Editing an antibody Fv against chromosomal protein MC1

The target is MC1, a small DNA-binding chromosomal protein of archaea. Its site combines a helix carrying several basic side chains, a stretch of strand, and a loop containing proline and tryptophan.

Target sequence: MSEKKYFVLMENGKDTSTVYHNKQPRQAALKAANKGHKDIRLRERGTDKVHVFTGQRNQVPKPASAPAWLKGDTVWKANVSKVGIERL

Starting Fv: VH: QVQLVQSGAEVRKPGASVTVSCKTSGYTLGDPFMVWVRQAPGQGLEWMGVIDPENGETYFAQKFKGRVTLTRDTSTSTVFMELSSLRSDDTAIYYCARLEIDFYDDGEITIKDFWGQGTLVTVSS VL: DIVMTQSPLSLPVTPGEAASISCRSSQSVESSEGINYLDWYLQKPGQSPQLLIYLASKRYTGVPHRFSGSGSGTEFTLKISRVEAEDVGVYYCMQILYGMTFGQGTKVEIK

Binder residues are marked HC (heavy chain) or LC (light chain), and unmarked residues belong to the target. Numbering runs sequentially along each chain and follows no antibody scheme. Nothing here is measured: structures and outcomes alike are computed. The template is the best design so far, initially the starting Fv.

1. Q: What would you expect from HC Asp31→Asn, in CDR-H1? A: Expect roughly unchanged binding. The aspartate hydrogen-bonds to Trp76, while the neutral amide bonds to that residue's backbone and rests against it. HC Gly30 adds a backbone hydrogen bond to Arg57. These contacts bring no clear advantage, and the template stays.

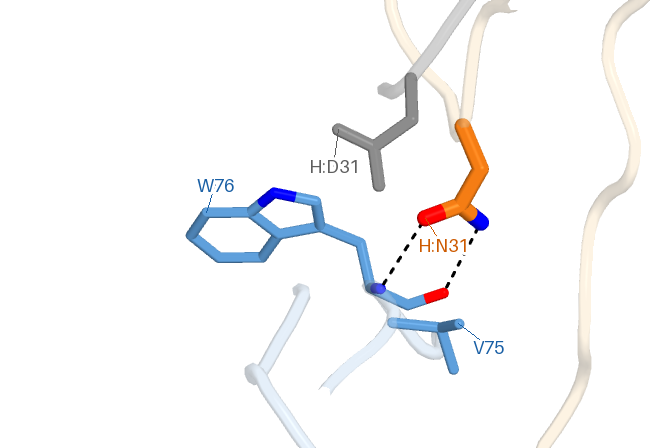
HC Asp31→Asn beside Val75 and Trp76, with the old side chain gray, the new one orange and target residues blue. Each close-up shows one of several predicted models, with close polar atoms joined by dashes; a bond that most other predictions lack is treated as absent in the text.

2. Q: Is the variant with HC Leu99→Trp and HC Asp106→Phe, both in CDR-H3, a stronger binder than the template? A: No, it is predicted to be weaker. HC Trp99 keeps the contact with Trp69, and HC Phe106 keeps Leu30 while adding Gln27. Despite some gains elsewhere, HC Asp102 loses its packing against Asn34, and HC Phe103 leaves Val75 and Lys77. The added bulk may unsettle the loop, though neither edit can be singled out.

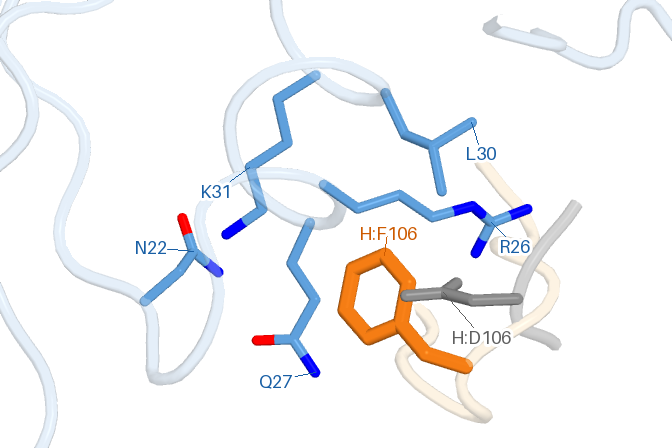
HC Asp106→Phe near Arg26, Gln27, Leu30 and Lys31.

3. Q: Do HC Thr28→Trp in CDR-H1 and LC Ser31→His in CDR-L1 leave affinity intact? A: No, predicted affinity drops sharply. HC position 28 makes no lasting contact either way. The histidine keeps the serine's contact with Ser65 and bonds to the backbone of Ala64, but LC Glu33 lets go of Ser65, and HC Phe103 of Lys77. Crowding around Ser65 is one possible cause.

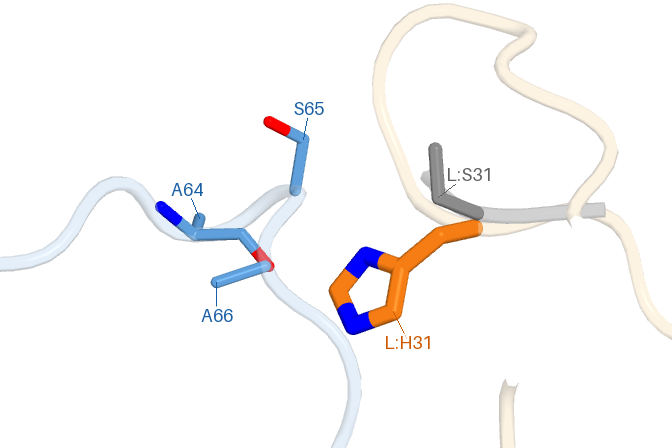
LC Ser31→His beside Ala64, Ser65 and Ala66.

4. Q: Consider HC Tyr104→Arg, in CDR-H3. Is it worth making? A: Probably not; binding is predicted to fall steeply. The tyrosine lies against Leu30, Lys31, Asn34 and Ala78, and hydrogen-bonds to Asn34. The variant cannot be placed reliably, so its contacts are unknown, but a flexible cation seems a poor substitute for a ring beside a basic helix.

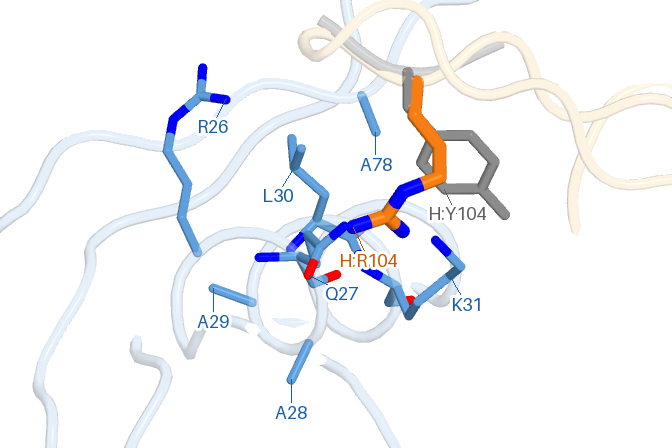
HC Tyr104→Arg laid onto the template's pose, near Arg26, Leu30, Lys31 and Ala78.

5. Q: With HC Ile101→Met, in CDR-H3, is binding tightened or loosened? A: Seemingly neither, as modelled. Both hydrophobic side chains touch Trp69, and the longer methionine also reaches Pro67. HC Asp31 gains packing against Trp76. The edit is tolerated, but the template stays.

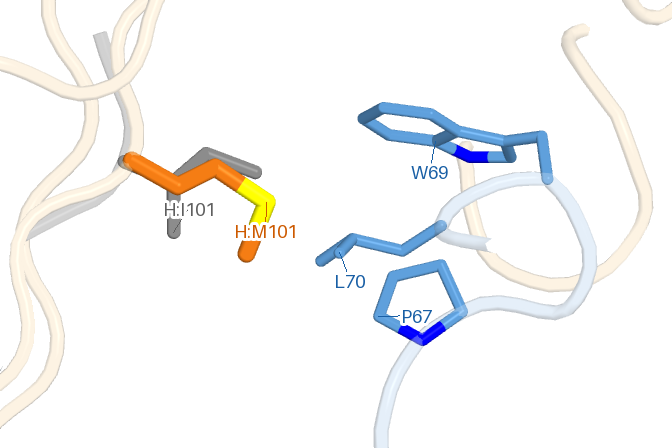
HC Ile101→Met with Pro67, Trp69 and Leu70.

6. Q: What would you expect from HC Ile101→Arg? A: Expect much weaker binding. No dependable arrangement of the complex emerges. Since isoleucine and methionine both sit against Trp69, a likely difficulty is burying a charge in this nonpolar spot.

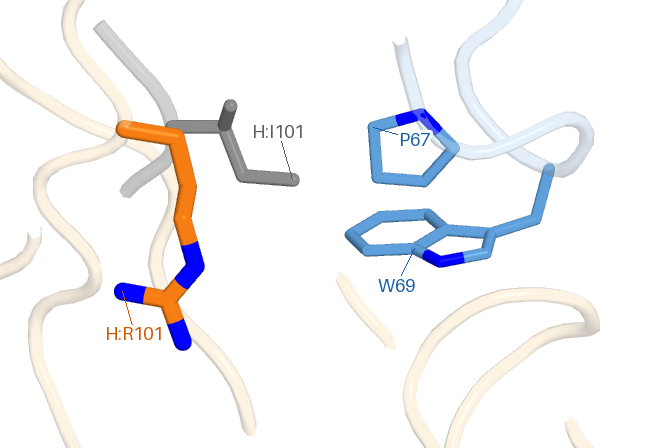
HC Ile101→Arg with Pro67 and Trp69.

7. Q: Does combining HC Leu29→Arg, HC Tyr59→Leu and HC Glu108→Leu, one in each heavy-chain CDR, make a stronger binder? A: No, a far weaker one is predicted. HC Leu29 only grazes the target, whereas the arginine hydrogen-bonds to Asn34 but brings its charge close to Arg57. HC Leu59 keeps Trp69 and loses Lys71, and HC Leu108 gives up the salt bridge to Lys31. Each edit plausibly suits a basic neighbour less well, but their shares cannot be separated.

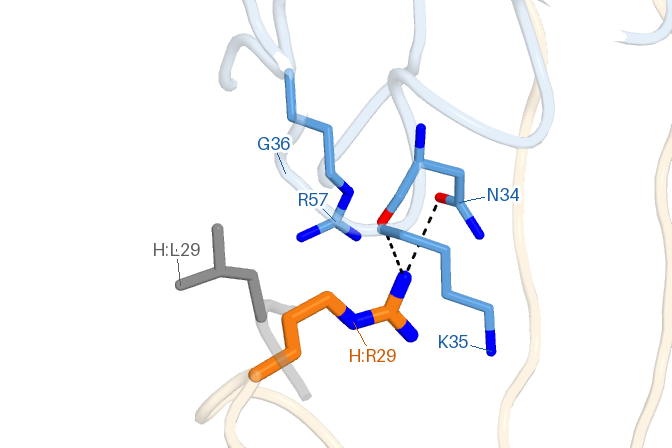
HC Leu29→Arg among Asn34, Lys35, Gly36 and Arg57.

8. Q: Do HC Asp31→Asn, LC Ser31→Ala and LC Glu33→Asp leave affinity where it is? A: No, predicted affinity increases, and this variant becomes the template. HC Asn31 again meets Trp76 and its backbone. Both CDR-L1 positions still touch Ser65, with the shorter acid retaining the hydrogen bond, and HC Glu57 gains a bond to the backbone of Gly72. The asparagine alone is neutral in variant 1, so the gain seems to need one or both LC edits.

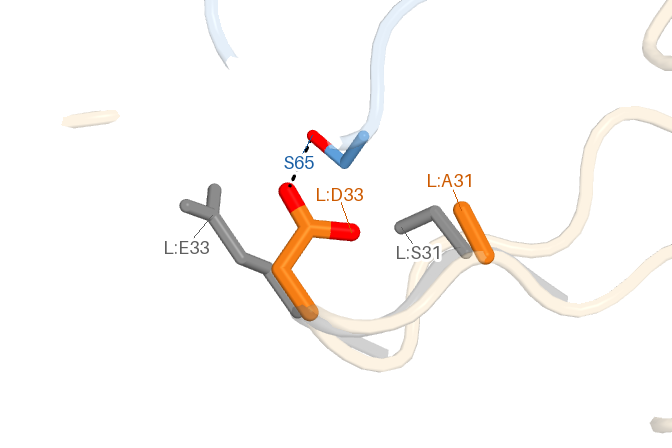
LC Glu33→Asp and LC Ser31→Ala around Ser65.

9. Q: Suppose we make HC Glu108→Gln and, in CDR-L3, LC Ile96→Leu. Worth it? A: Probably not; binding is predicted to fall. The uncharged glutamine loses the salt bridge to Lys31 and merely brushes Gln27, and HC Tyr104 also loses Lys31. LC Leu96 preserves the backbone hydrogen bond to Trp69. That points toward the missing charge, without proving it.

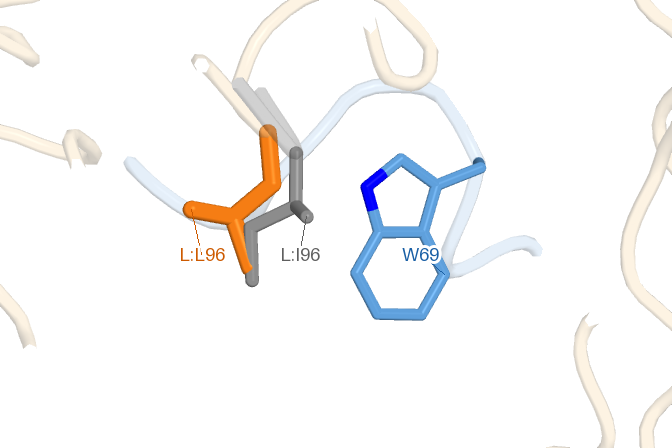
LC Ile96→Leu beside Trp69.

10. Q: With HC Tyr104→Glu, is binding tightened or loosened? A: Greatly loosened, by the look of the prediction. Where the ring spans helix and strand, glutamate only skims Asn34 and Lys77. HC Glu57 and HC Tyr59 also lose Lys71. A charge complementary to the helix apparently cannot replace broad aromatic packing.

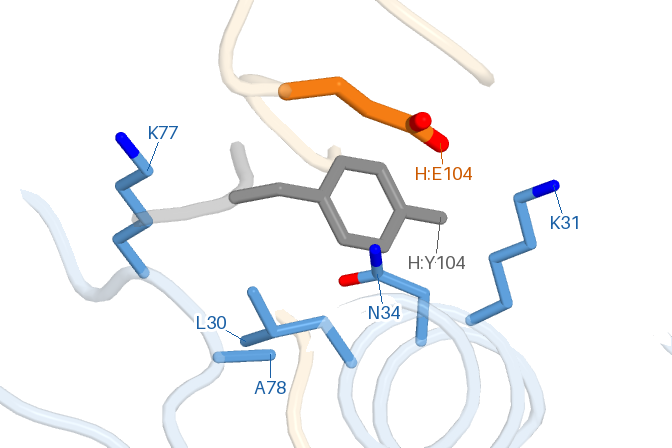
HC Tyr104→Glu with Leu30, Lys31, Asn34, Lys77 and Ala78.

11. Q: What would you expect from LC Asp33→Thr? A: Expect weaker binding. Threonine still touches Ser65 but lacks the hydrogen bond that both glutamate and aspartate make. New packing elsewhere on Ser65, Pro67 and Ala68 does not compensate, suggesting that a carboxylate is the better partner for this serine.

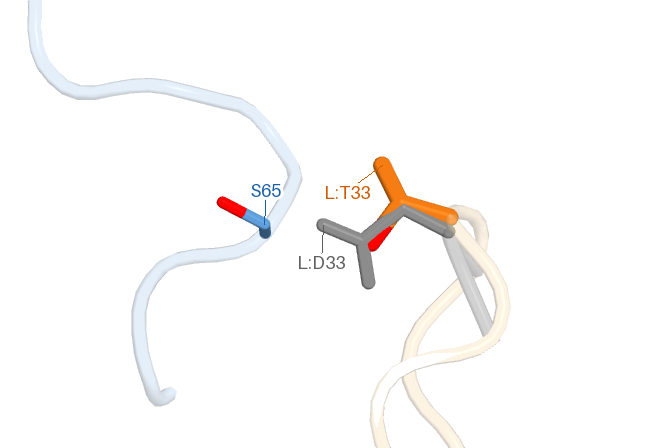
LC Asp33→Thr beside Ser65.

12. Q: Is the variant with HC Tyr104→Arg and HC Asp106→Glu a stronger binder than the template? A: No, it is computed to be weaker. Of the tyrosine's partners, arginine keeps only Asn34, and HC Glu106 loses the aspartate's contact with Leu30. HC Asp102 also loses its hydrogen bond to Asn34. CDR-H1 picks up contacts, but CDR-H3 appears to lose much of its hold on the helix.

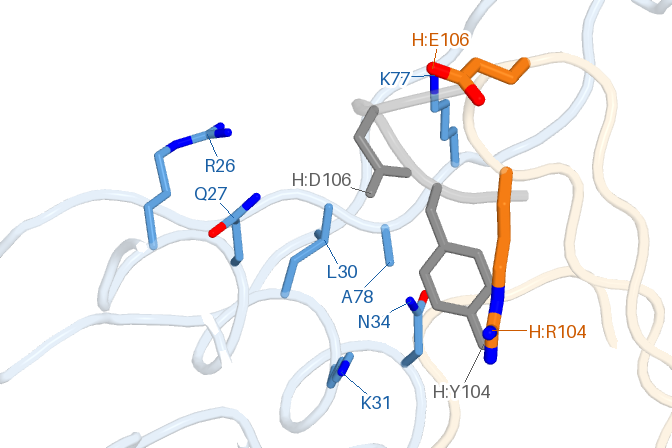
HC Tyr104→Arg and HC Asp106→Glu near Arg26, Leu30, Lys31, Asn34 and Ala78.

13. Q: Does HC Ile101→Met leave the present template's affinity unchanged? A: No, predicted affinity rises, and the edit is carried forward. Methionine touches Trp69, as isoleucine does. HC Asn31 gains Val75 and HC Tyr59 gains Ala68, while other contacts lapse, including that of HC Leu99 with Trp69. The contacts do not clearly explain the gain, but comparison with variant 5 suggests that it depends on the edits already present.

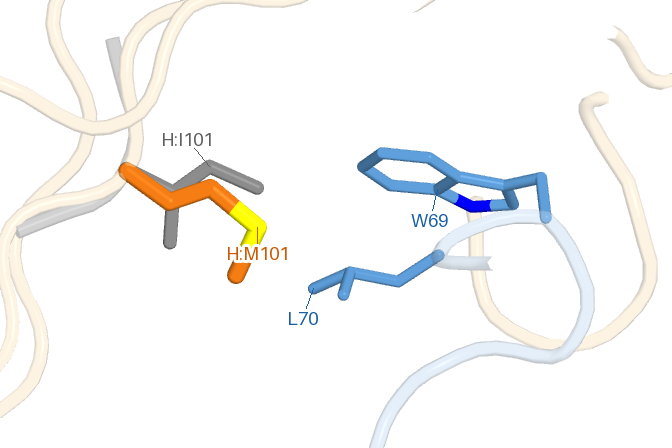
HC Ile101→Met with Trp69 and Leu70.

14. Q: How about HC Glu57→Leu in CDR-H2 with HC Thr110→Asp in CDR-H3? Worth it? A: Probably, yes. A gain in binding is predicted, and both edits enter the template. Leucine lies against Lys71, as the glutamate does. Unlike the threonine, which has no stable contact, HC Asp110 forms a salt bridge to Lys31, taking over from HC Glu108. HC Leu99 regains Trp69, and HC Asp105 bonds to the backbone of Val80. A better-placed acid may help, as may nonpolar packing along Lys71.

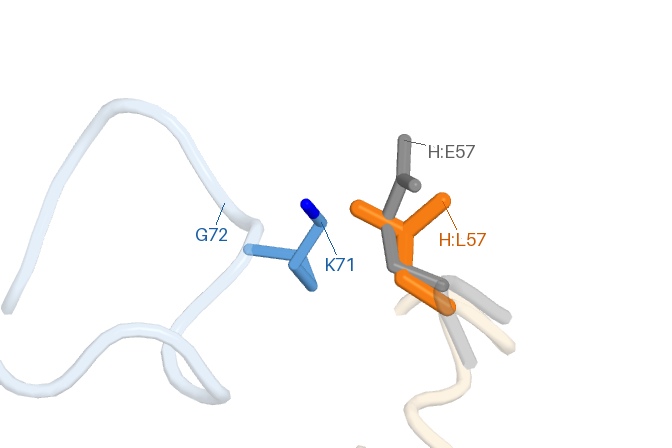
HC Glu57→Leu beside Lys71 and Gly72.

15. Q: With HC Asn31→Tyr and, in CDR-H2, HC Glu54→Val, is binding tightened or loosened? A: Loosened, as modelled. Tyrosine still touches Trp76 but loses both Val75 and the hydrogen bond to the backbone of Trp76. The valine gives up a marginal contact with Trp76, and HC Leu29 leaves Arg57. A small polar side chain may fit this strand better than a ring, though the two edits are not tested apart.

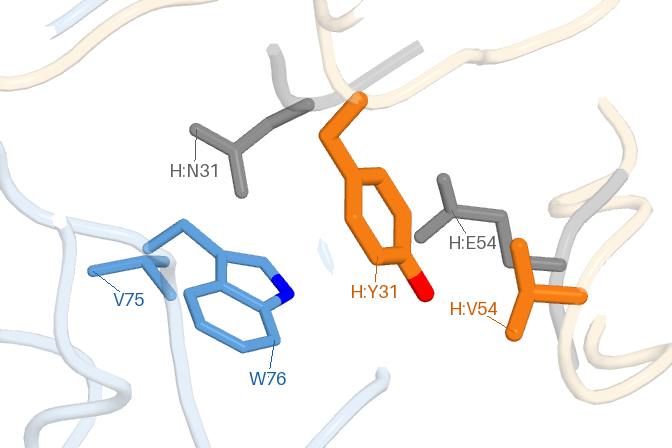
HC Asn31→Tyr and HC Glu54→Val near Val75 and Trp76.

16. Q: What would you expect from HC Leu99→Ile? A: Expect about the same binding, so the template stays. Isoleucine branches nearer the backbone and loses the leucine's contact with Trp69. That contact seems dispensable, perhaps because other binder side chains surround the tryptophan.

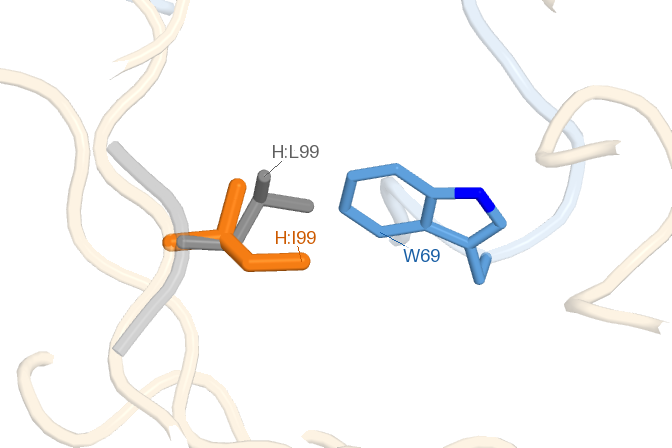
HC Leu99→Ile beside Trp69.

17. Q: Does HC Tyr104→Arg make the present template a stronger binder? A: No, predicted binding is far weaker. The packing against Leu30, Lys31, Asn34 and Ala78 gives way to a glancing contact with Lys77. Neighbouring HC Phe103 loses Lys77 and its backbone hydrogen bond to Ala78, suggesting that the tyrosine also helps align the loop with the target strand.

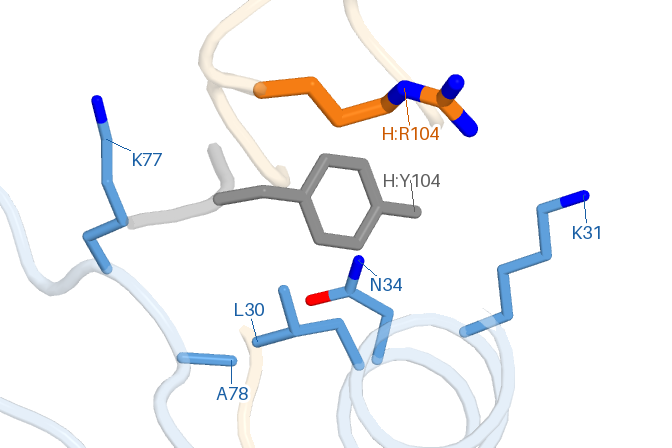
HC Tyr104→Arg with Leu30, Lys31, Asn34, Lys77 and Ala78.

The best design is variant 14, predicted to bind far better than the starting Fv. It carries HC Asp31→Asn, HC Glu57→Leu, HC Ile101→Met, HC Thr110→Asp, LC Ser31→Ala and LC Glu33→Asp.

Final Fv: VH: QVQLVQSGAEVRKPGASVTVSCKTSGYTLGNPFMVWVRQAPGQGLEWMGVIDPENGLTYFAQKFKGRVTLTRDTSTSTVFMELSSLRSDDTAIYYCARLEMDFYDDGEIDIKDFWGQGTLVTVSS VL: DIVMTQSPLSLPVTPGEAASISCRSSQSVEASDGINYLDWYLQKPGQSPQLLIYLASKRYTGVPHRFSGSGSGTEFTLKISRVEAEDVGVYYCMQILYGMTFGQGTKVEIK

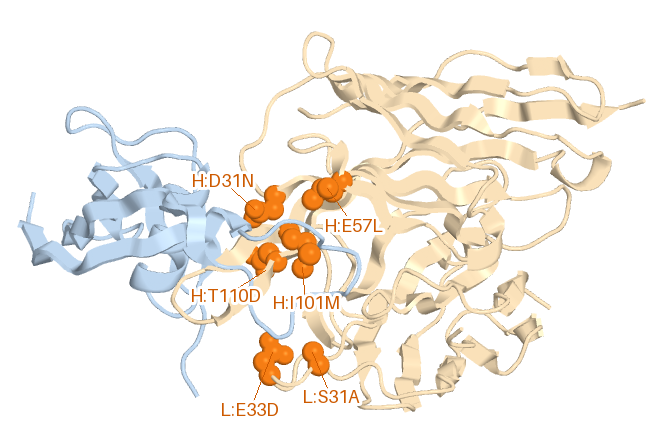
The whole final complex, with the target pale blue, the binder pale orange and side chains that differ from the start as orange spheres.

What, then, does MC1 want from a binder? Against its helix and strand, the predictions favor an aromatic, acidic CDR-H3. HC Tyr104 spans the two, HC Phe103 and HC Asp105 pair with the backbone of Ala78, and HC Asp105 and HC Asp110 meet the charges of Arg26 and Lys31. Around Trp69, they favor a largely nonpolar lining of HC Phe33, HC Val50, HC Tyr59, HC Met101 and LC Met100. At the edges, they favor compact side chains: HC Asn31 by Trp76, and LC Ala31 with a hydrogen-bonding acid at LC position 33 by Ser65.

They disfavor arginine or glutamate in place of HC Tyr104, and arginine at HC position 101. On the less direct evidence of combined edits, they also disfavor leaving Lys31 without an acidic partner and adding bulky rings, even where those rings make new contacts.